# A nanobody against the edge strand of a Roseomonas TonB domain

A phenylalanine on a strand beside a helix marks this site on the TonB C-terminal domain-containing protein of Roseomonas. The binder was a 112-residue nanobody, numbered sequentially along its chain rather than by an antibody scheme. All structures and outcomes here are computed predictions, plausible but untested by experiment.

Target sequence: MRRHALALLALLPFLPPAARAQDVPRDPSAQLIDTLIHHIAPCRGDVPVPPDAVLEFEVQVDAAGRVLAVRPAYRRPPMRQELRPLYEDLRRALFDPRCGPLPLSRPQILLLNRSILVFYGSALRRS

Starting nanobody: EVQLVESGGGLVQAGGSLRLSCVASGITISSSAFAWYRQPPGNERDWVATIYPPIVILADSVKGRFTVSRDNAKNTLYLQMNSLEPEDTATYYCWDNGSKIWGQGTLVTVSS

Predicted starting complex, target first:
């Protein structure tokens, strides 16, 4: 007679994400966005933002956070004409000496230099 | 209790599309920055995109293929993935920067 009671193995619960060594991301993307928006805000104009805006652009900075380039990201179709005032306002603010250099950490500089920025209009944020 | 639940993963052929959802409870998505990460099999979790309105920042590798949006009324974050490639195969996680909470993930497999 076998007297082995097979206890049901309780599946080990999946550990909560907060308990793992990789639980906090090392990348600074939220802080980068927050820093960028607030730092250039004094240099921004009051320009129209179409509700359906999707403006894609790139920003390149040096190791000190000085803006080297601002350009539209490649797109098909090209940038819509009604987005040009928004783009030029952002570009001008980014290059404005009153708002430079950007106070970015080294990880934020590395992230920014390999990223695409998208400025959304209000209608697309509601989806 | 804060909770994030991803869904919409699955098996798709290269060139196909999927939309991932991240439903939040215990927090309001309009009050925080949210991100999508992905973990390819056998690799570290990689950043994909972050939404902090009016800005989304996207990794260069997903340019022109992925879009991020949110629906405040449904308390839901979305990742629209188009023109999927085999290298997009990963478990996709949403992350709330405010509460420092991950979702459980949803698996996306892109076959060639």
């Amino acid at each position: 007679m076998r007297r082995h009671a097979l206890a049901l193995l309780a599946l080990l619960p999946f550990l909560p994400p907060a308990a793992r060594a990789q639980d906090v991301p090392r990348d600074p993307s939220a802080q980068l966005i927050d820093t960028l928006i607030h730092h250039i805000a004094p240099c921004r104009g009051d320009v129209p933002v179409p509700p359906d805006a999707v403006l894609e652009f790139e920003v390149q900075v040096d190791a000190a956070g000085r803006v080297l380039a601002v350009r539209p990201a490649y797109r098909r179709p090209p940038m819509r004409q009604e987005l040009r005032p928004l783009y030029e306002d952002l570009r001008r603010a980014l290059f404005d000496p009153r708002c430079g250099p950007l106070p970015l950490s080294r990880p934020q500089i590395l992230l920014l230099n390999r990223s695409i920025l998208v400025f959304y209009g209000s209608a697309l944020r509601r989806s | 209790e804060v909770q994030l639940v991803e869904s919409g993963g699955g098996l798709v052929q290269a060139g196909g599309s999927l939309r991932l959802s991240c439903v939040a409870s215990g927090i309001t998505i309009s009050s925080s920055a949210f991100a999508w990460y992905r973990q390819p099999p056998g690799n570290e979790r990689d950043w994909v995109a972050t939404i902090y309105p009016p800005i989304v920042i996207l990794a260069d590798s997903v340019k022109g293929r992925f879009t991020v949006s949110r629906d405040n009324a449904k308390n839901t974050l979305y990742l629209q993935m188009n023109s999927l490639e085999p290298e997009d195969t990963a478990t996709y996680y949403c992350w709330d920067n405010g509460s420092k909470i991950w979702g459980q993930g949803t698996l996306v497999t892109v076959s060639s």

That phenylalanine, F119, formed a nonpolar patch with the target's helix residues I33 and I37. The starting nanobody covered it with CDR2 and paired its backbone with the target's strand from I116 to Y120. Below, replacements are always in the binder, and the residues they contact are the target's.

## Variant 1: V56I

In CDR2, V56 made a backbone hydrogen bond with V118 and rested against Y120. With isoleucine there, predicted binding was greatly reduced. The complex could not be placed reliably, leaving no contacts to explain why one added carbon cost so much in this sequence.

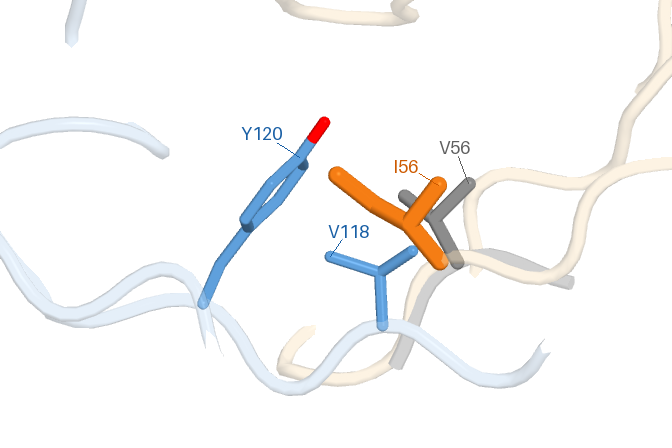
V56I with target residues V118 and Y120, showing the old side chain in gray, the new one in orange and the target's residues in blue. These views use one predicted model apiece and draw its polar contacts as dashes; the discussion ignores those that don't recur across predictions.

## Variant 2: N97I

Isoleucine replaced N97, a CDR3 residue lying against A30 of the helix. Predicted binding was reduced. I97 still touched A30, while framework S69 reached S127 and R70 paired its backbone with R125. Alanine offers little surface to bury, so a nonpolar side chain may have gained too little to make up for losing the polar amide.

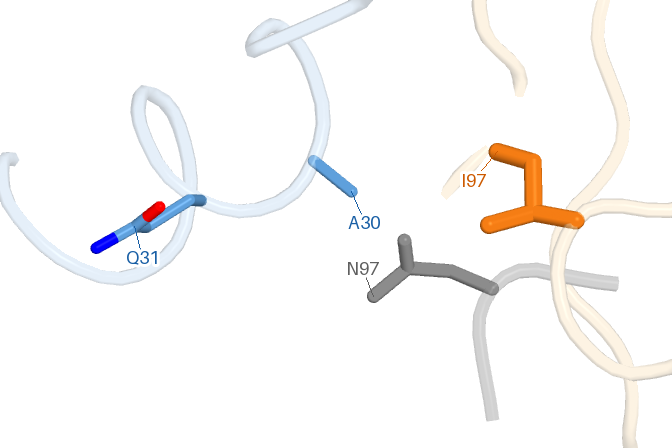
N97I beside target residues A30 and Q31.

## Variant 3: N97L

Leucine was tried in place of the same asparagine next to A30, and predicted binding fell sharply. L97 only grazed A30, again suggesting that this spot had no pocket for a larger hydrophobic group.

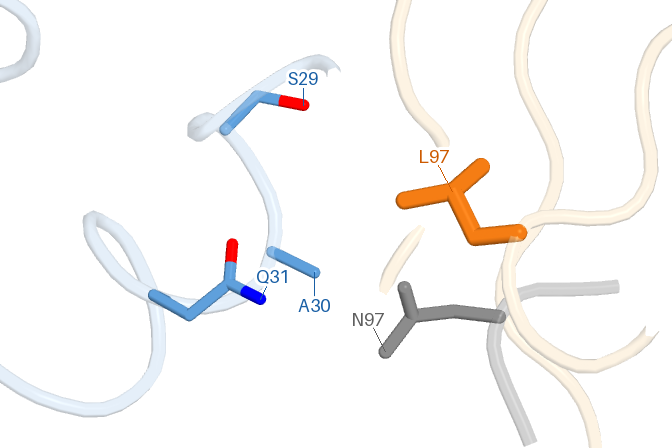
N97L with target residues S29, A30 and Q31.

## Variant 4: P54G

P54 in CDR2 sat on I37 and F119 and hydrogen-bonded through its backbone to Y120. Glycine reduced predicted binding. The nanobody adopted another pose, with the G54 backbone bonded to S29 and V118. The proline ring probably both covered the nonpolar patch and held the loop in register with the strand.

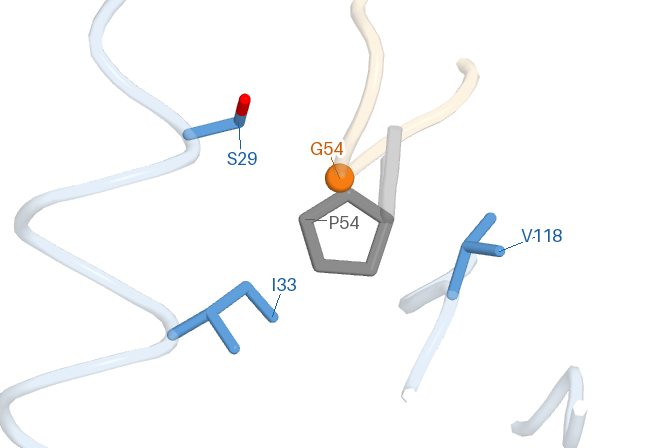
P54G with target residues S29, I33 and V118.

## Variant 5: P53K

The neighboring P53, which touched R125, became lysine. The result was a reduction in predicted binding. K53 lay against I37 instead, and binder V56 added contact with V118. Lost loop rigidity, or a positive charge near an arginine, could have been responsible.

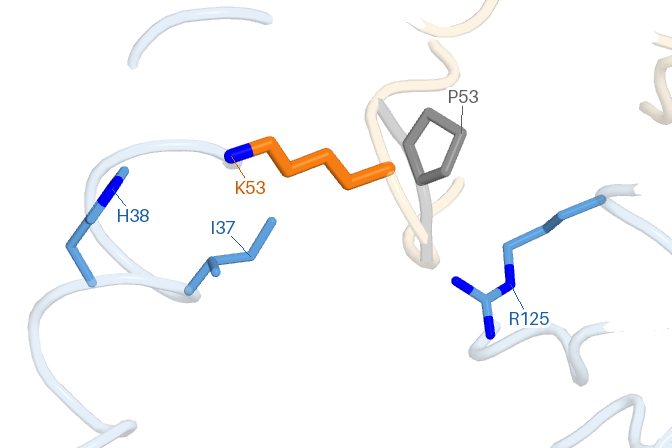
P53K among target residues I37, H38 and R125.

## Variant 6: A33L

A33 of CDR1 met the target's A30, alanine against alanine. Replacing it with leucine brought a large reduction in predicted binding. No dependable pose emerged, but such a close approach to the helix probably left no room for a longer side chain.

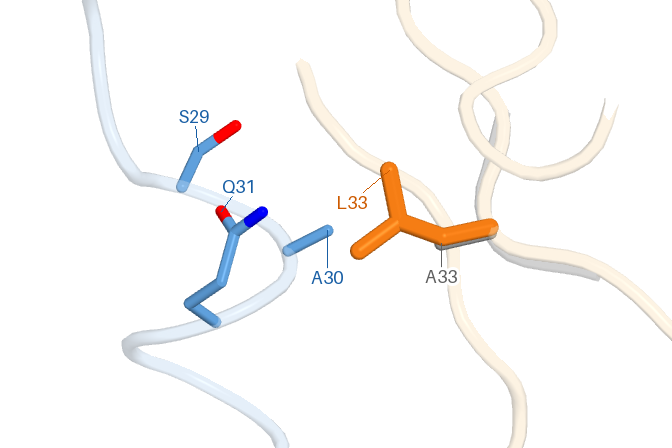
A33L near target residues S29, A30 and Q31.

## Variant 7: T50Y

Tyrosine replaced T50 of CDR2, which hydrogen-bonded to S29 and fitted against S29 and I33. Predicted binding dropped steeply, and the binder's placement became uncertain. The ring was likely too bulky for a space where threonine's short side chain could present its hydroxyl to the serine.

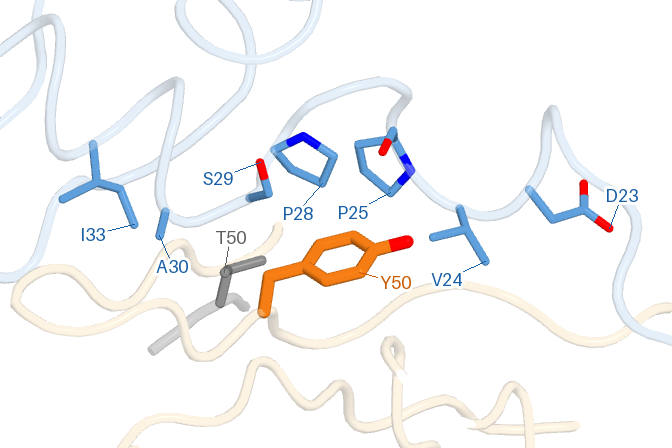
T50Y with the target segment around P28, S29, A30 and I33.

## Variant 8: I57L

I57 of CDR2 lay between helix and strand, touching I33, S115 and L117. Leucine improved predicted binding. L57 kept I33 and L117, left S115 and reached S29 and L32, while framework W47 lost contact with D27. Leucine branches farther from the backbone, which probably let it fill this largely nonpolar groove better. The I57L variant became the working design.

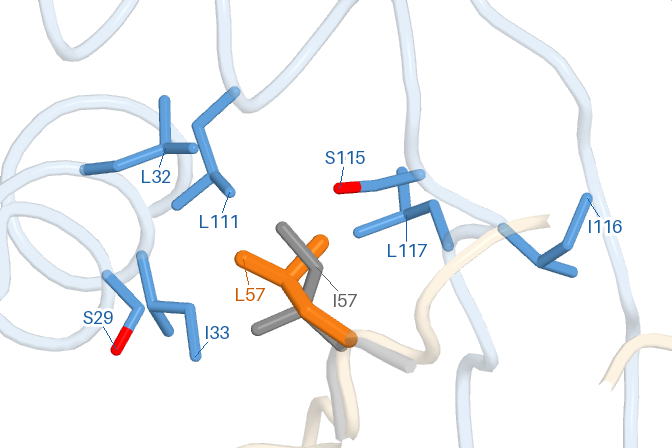
I57L amid target residues S29, L32, I33, S115 and L117.

## Variant 9: P54G

Glycine was tried again, now alongside L57, in place of the proline that covered I37 and F119 and bonded to Y120. Predicted binding was reduced by a wide margin. The pose changed and G54 once more bonded to S29 and V118, so leucine at 57 did not appear to make the proline dispensable.

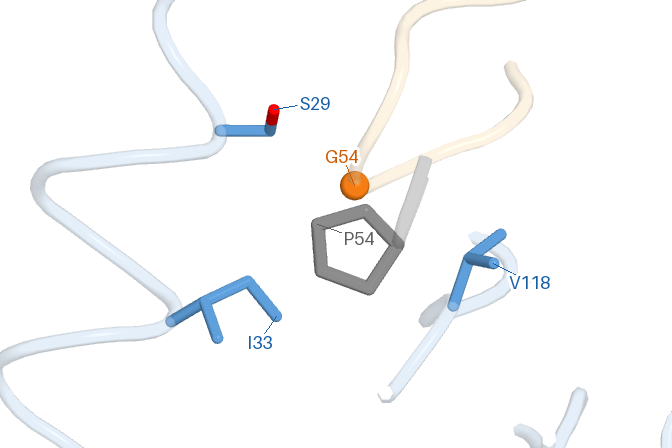
P54G alongside target residues S29, I33 and V118.

## Variant 10: N97I

N97, still against A30, was changed to isoleucine in the working design. This reduced predicted binding. I97 kept the A30 contact and binder Y52 formed a hydrogen bond to D34. The contacts did not account for the loss, though it fitted a preference for a polar residue at 97.

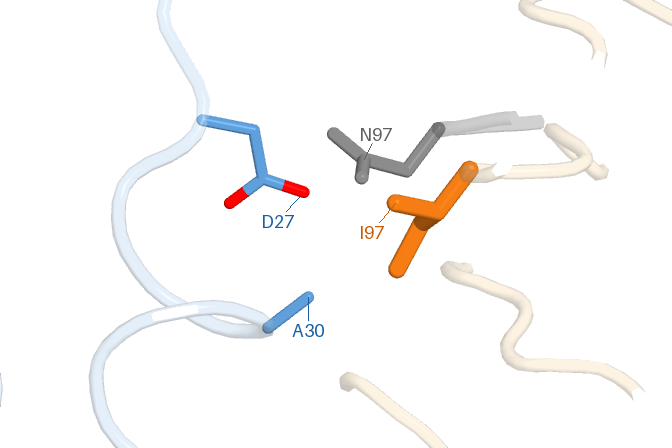
N97I with target residues D27 and A30.

## Variant 11: V56I

Isoleucine again replaced V56, with its backbone bond to V118 and contact with Y120, this time next to L57. Predicted binding was improved. I56 preserved the bond and lay against both V118 and Y120, its extra carbon plausibly covering more of the strand's face.

The surroundings adjusted too. P53 reached Y120, P54 reached R125 and W95 hydrogen-bonded to D27, while Y37 left P25, and hydrogen bonds from V68 to Y120 and from W102 to D23 disappeared. The contrast with variant 1 suggested that the benefit depended on L57, although the contacts did not show how. The working design now carried V56I and I57L.

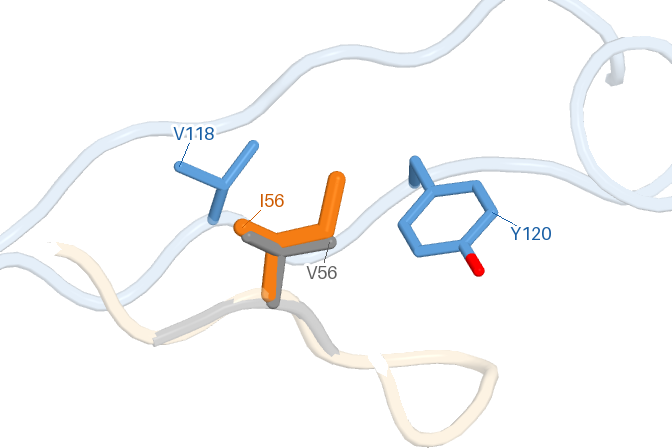
V56I beside target residues V118 and Y120.

## Variant 12: I55V

I55 of CDR2 touched the whole patch of I33, I37 and F119. Shortening it to valine greatly reduced predicted binding. No trustworthy pose was found; presumably the full length of isoleucine was needed to fill the space among those side chains.

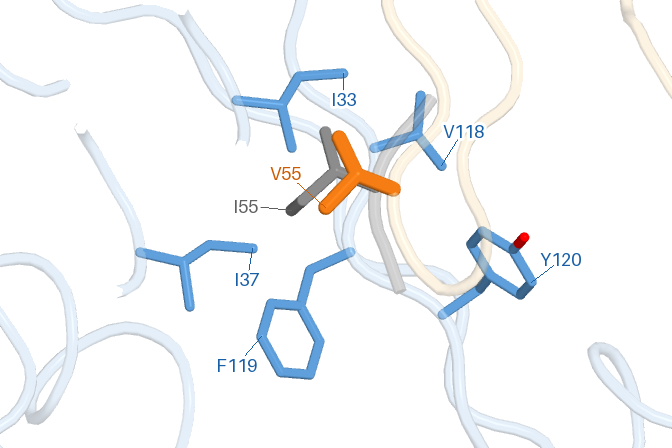
I55V with target residues I33, I37 and F119.

## Variant 13: L58V

Valine replaced L58, the CDR2 residue whose backbone paired with I116. A large fall in predicted binding followed. The pose shifted, V58 merely brushed R114, S115 and I116, and P53 and P54 both lost R125. Valine usually suits strands, so leucine's side chain may have been supporting the loop's particular shape.

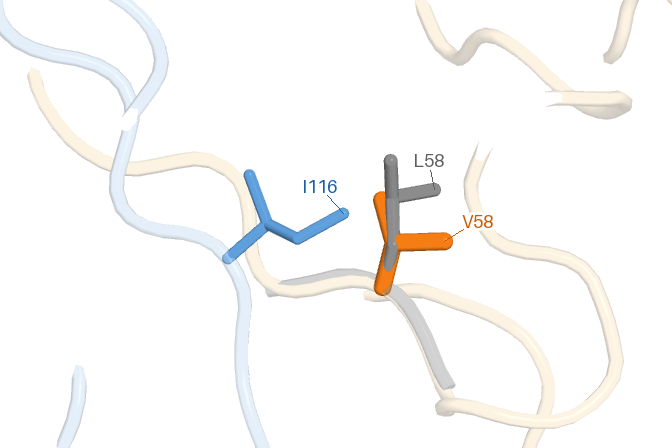
L58V next to target residue I116.

## Variant 14: P54A

P54, which now touched R125 as well as I37, F119 and Y120, became alanine. Predicted binding was much reduced. In an altered pose, A54 touched I33 and bonded through its backbone to S29 and V118. Since alanine slipped as glycine had, glycine's unusual flexibility was probably not the whole cause.

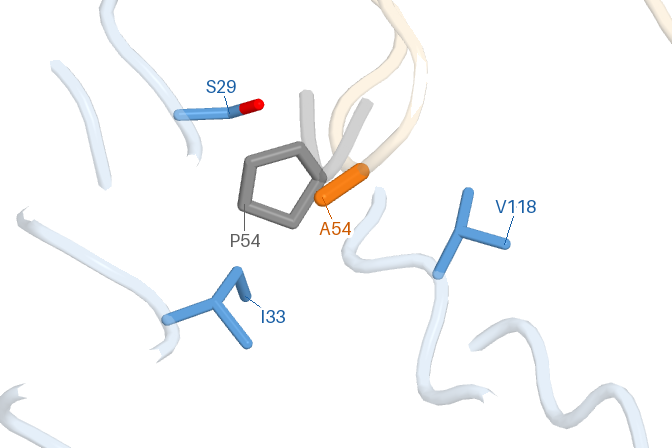
P54A with target residues S29, I33 and V118.

## Variant 15: P54W

Tryptophan took the place of the proline over I37 and F119, and predicted binding suffered heavily. The binder docked differently, with W54 against S29, A30, I33 and Y120 and its backbone paired with V118. More nonpolar surface apparently could not stand in for proline's backbone constraint.

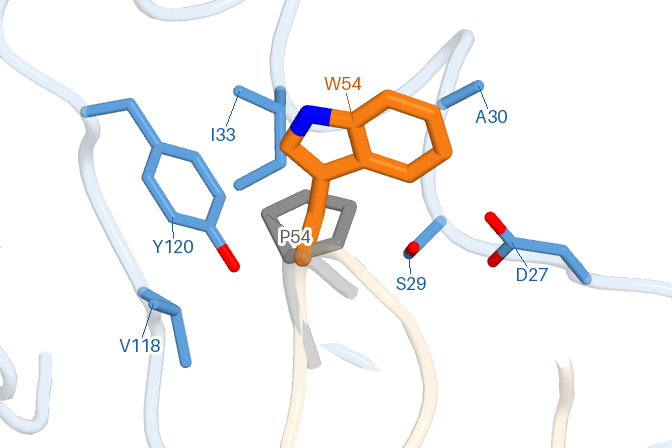
P54W among target residues S29, A30, I33, V118 and Y120.

## Variant 16: I55E

Glutamate replaced I55 in its seat among I33, I37 and F119. Predicted binding was severely reduced, and no credible pose remained. A carboxylate in this nonpolar patch would likely give up its water without finding a compensating partner.

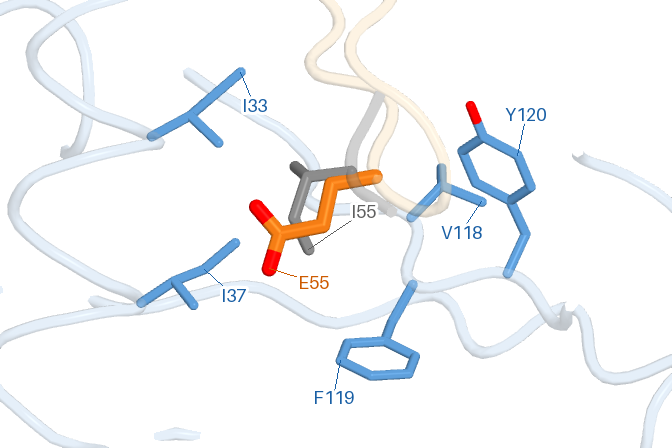
I55E with target residues I33, I37 and F119.

## Variant 17: Y52L

Y52 of CDR2, by now resting on A30 and I33, was changed to leucine. Predicted binding was essentially unchanged. L52 kept only I33, and W95 lost its hold on D27, but Y37 regained P25, I55 reached L117 and W102 recovered its bond to D23. These changes may have balanced, and the aromatic ring seemed inessential. The working design kept tyrosine.

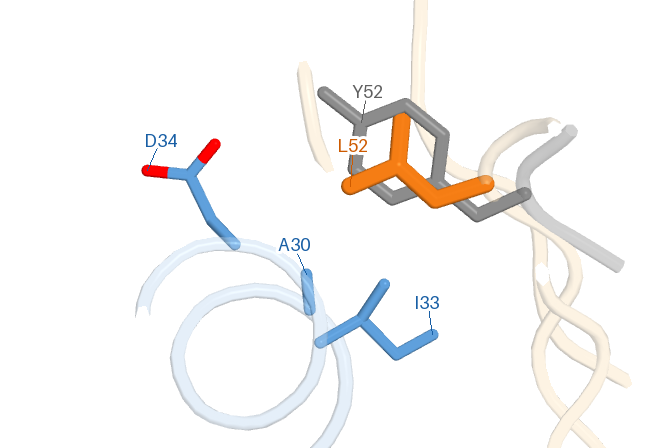
Y52L near target residues A30, I33 and D34.

## Variant 18: P54R

Arginine was placed at P54, which covered I37 and F119, touched R125 and bonded to Y120. This cut predicted binding sharply. In a different pose, R54 touched S29 and I33, formed a salt bridge with D34 and paired its backbone with V118. The salt bridge apparently could not make up for the displaced strand pairing.

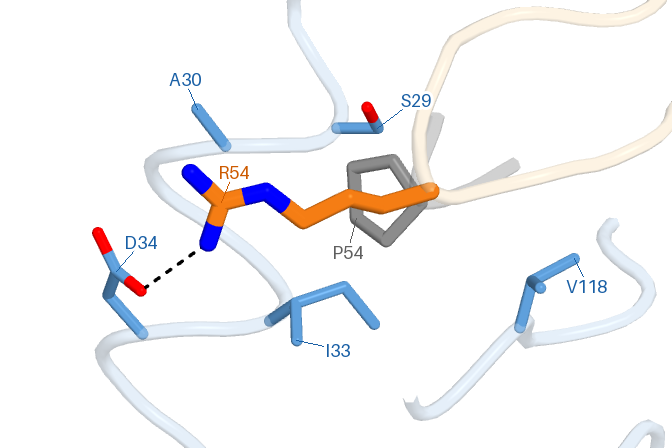
R54, from the replacement P54R, with target residues S29, I33, D34 and V118.

## Variant 19: A35I

A35 of CDR1, which made only glancing contact with D27, became isoleucine. The reduction in predicted binding was large. The pose changed, leaving I35 at the fringe of D23 and V24. The added bulk may have crowded neighboring binder residues or the target's loop.

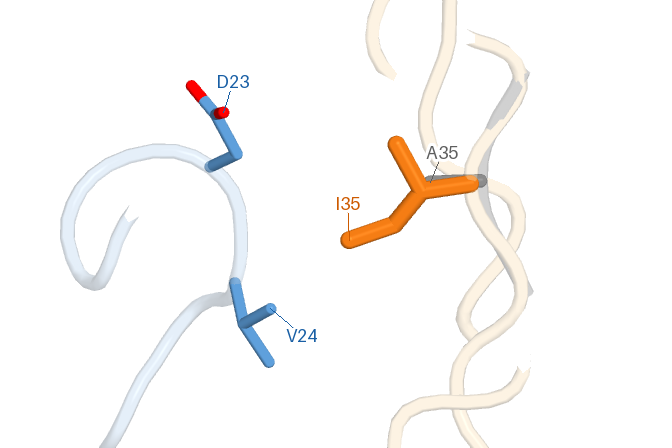
A35I near target residues D23 and V24.

## The final design

The best design was variant 11, carrying V56I and I57L. Its predicted binding was greatly improved over the start, and its interface was modelled with confidence.

Final nanobody: EVQLVESGGGLVQAGGSLRLSCVASGITISSSAFAWYRQPPGNERDWVATIYPPIILLADSVKGRFTVSRDNAKNTLYLQMNSLEPEDTATYYCWDNGSKIWGQGTLVTVSS

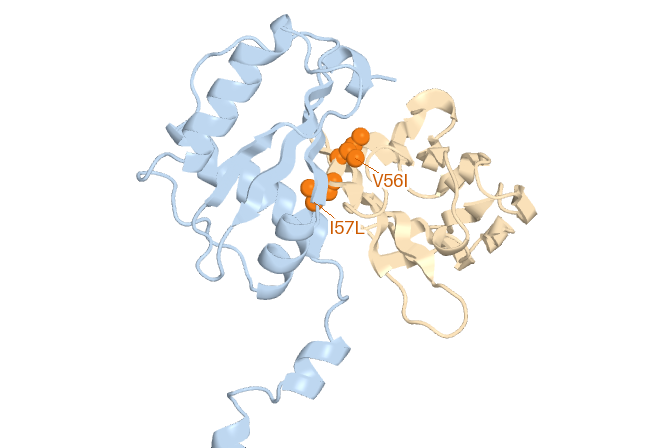
The whole final complex, with the target in pale blue, the binder in pale orange and the side chains of I56 and L57 as orange spheres.

## What this target wants

The predictions favored a CDR2 that extended the target's sheet, with binder positions 54, 56 and 58 paired to Y120, V118 and I116. Proline at 54 appeared to set that register, since every replacement moved its backbone bond to V118. Isoleucine was preferred at 55 for the I33, I37 and F119 patch, and leucine at 57 for the groove lined by L32, I33 and L117. Isoleucine at 56 helped only once L57 was present. P53 and L58 were best retained, whereas position 52 accepted leucine as well as tyrosine.

Around S29 and A30, the predictions favored small or polar side chains: A33, T50 and N97, with A35 near D27. The final model also had salt bridges from binder D46 to R114 and K63 to E58, though neither was tested. The changes to avoid were added bulk at 33, 35 or 50, a branched hydrophobic residue at 97, a shorter or charged one at 55, and loss of the proline at 54.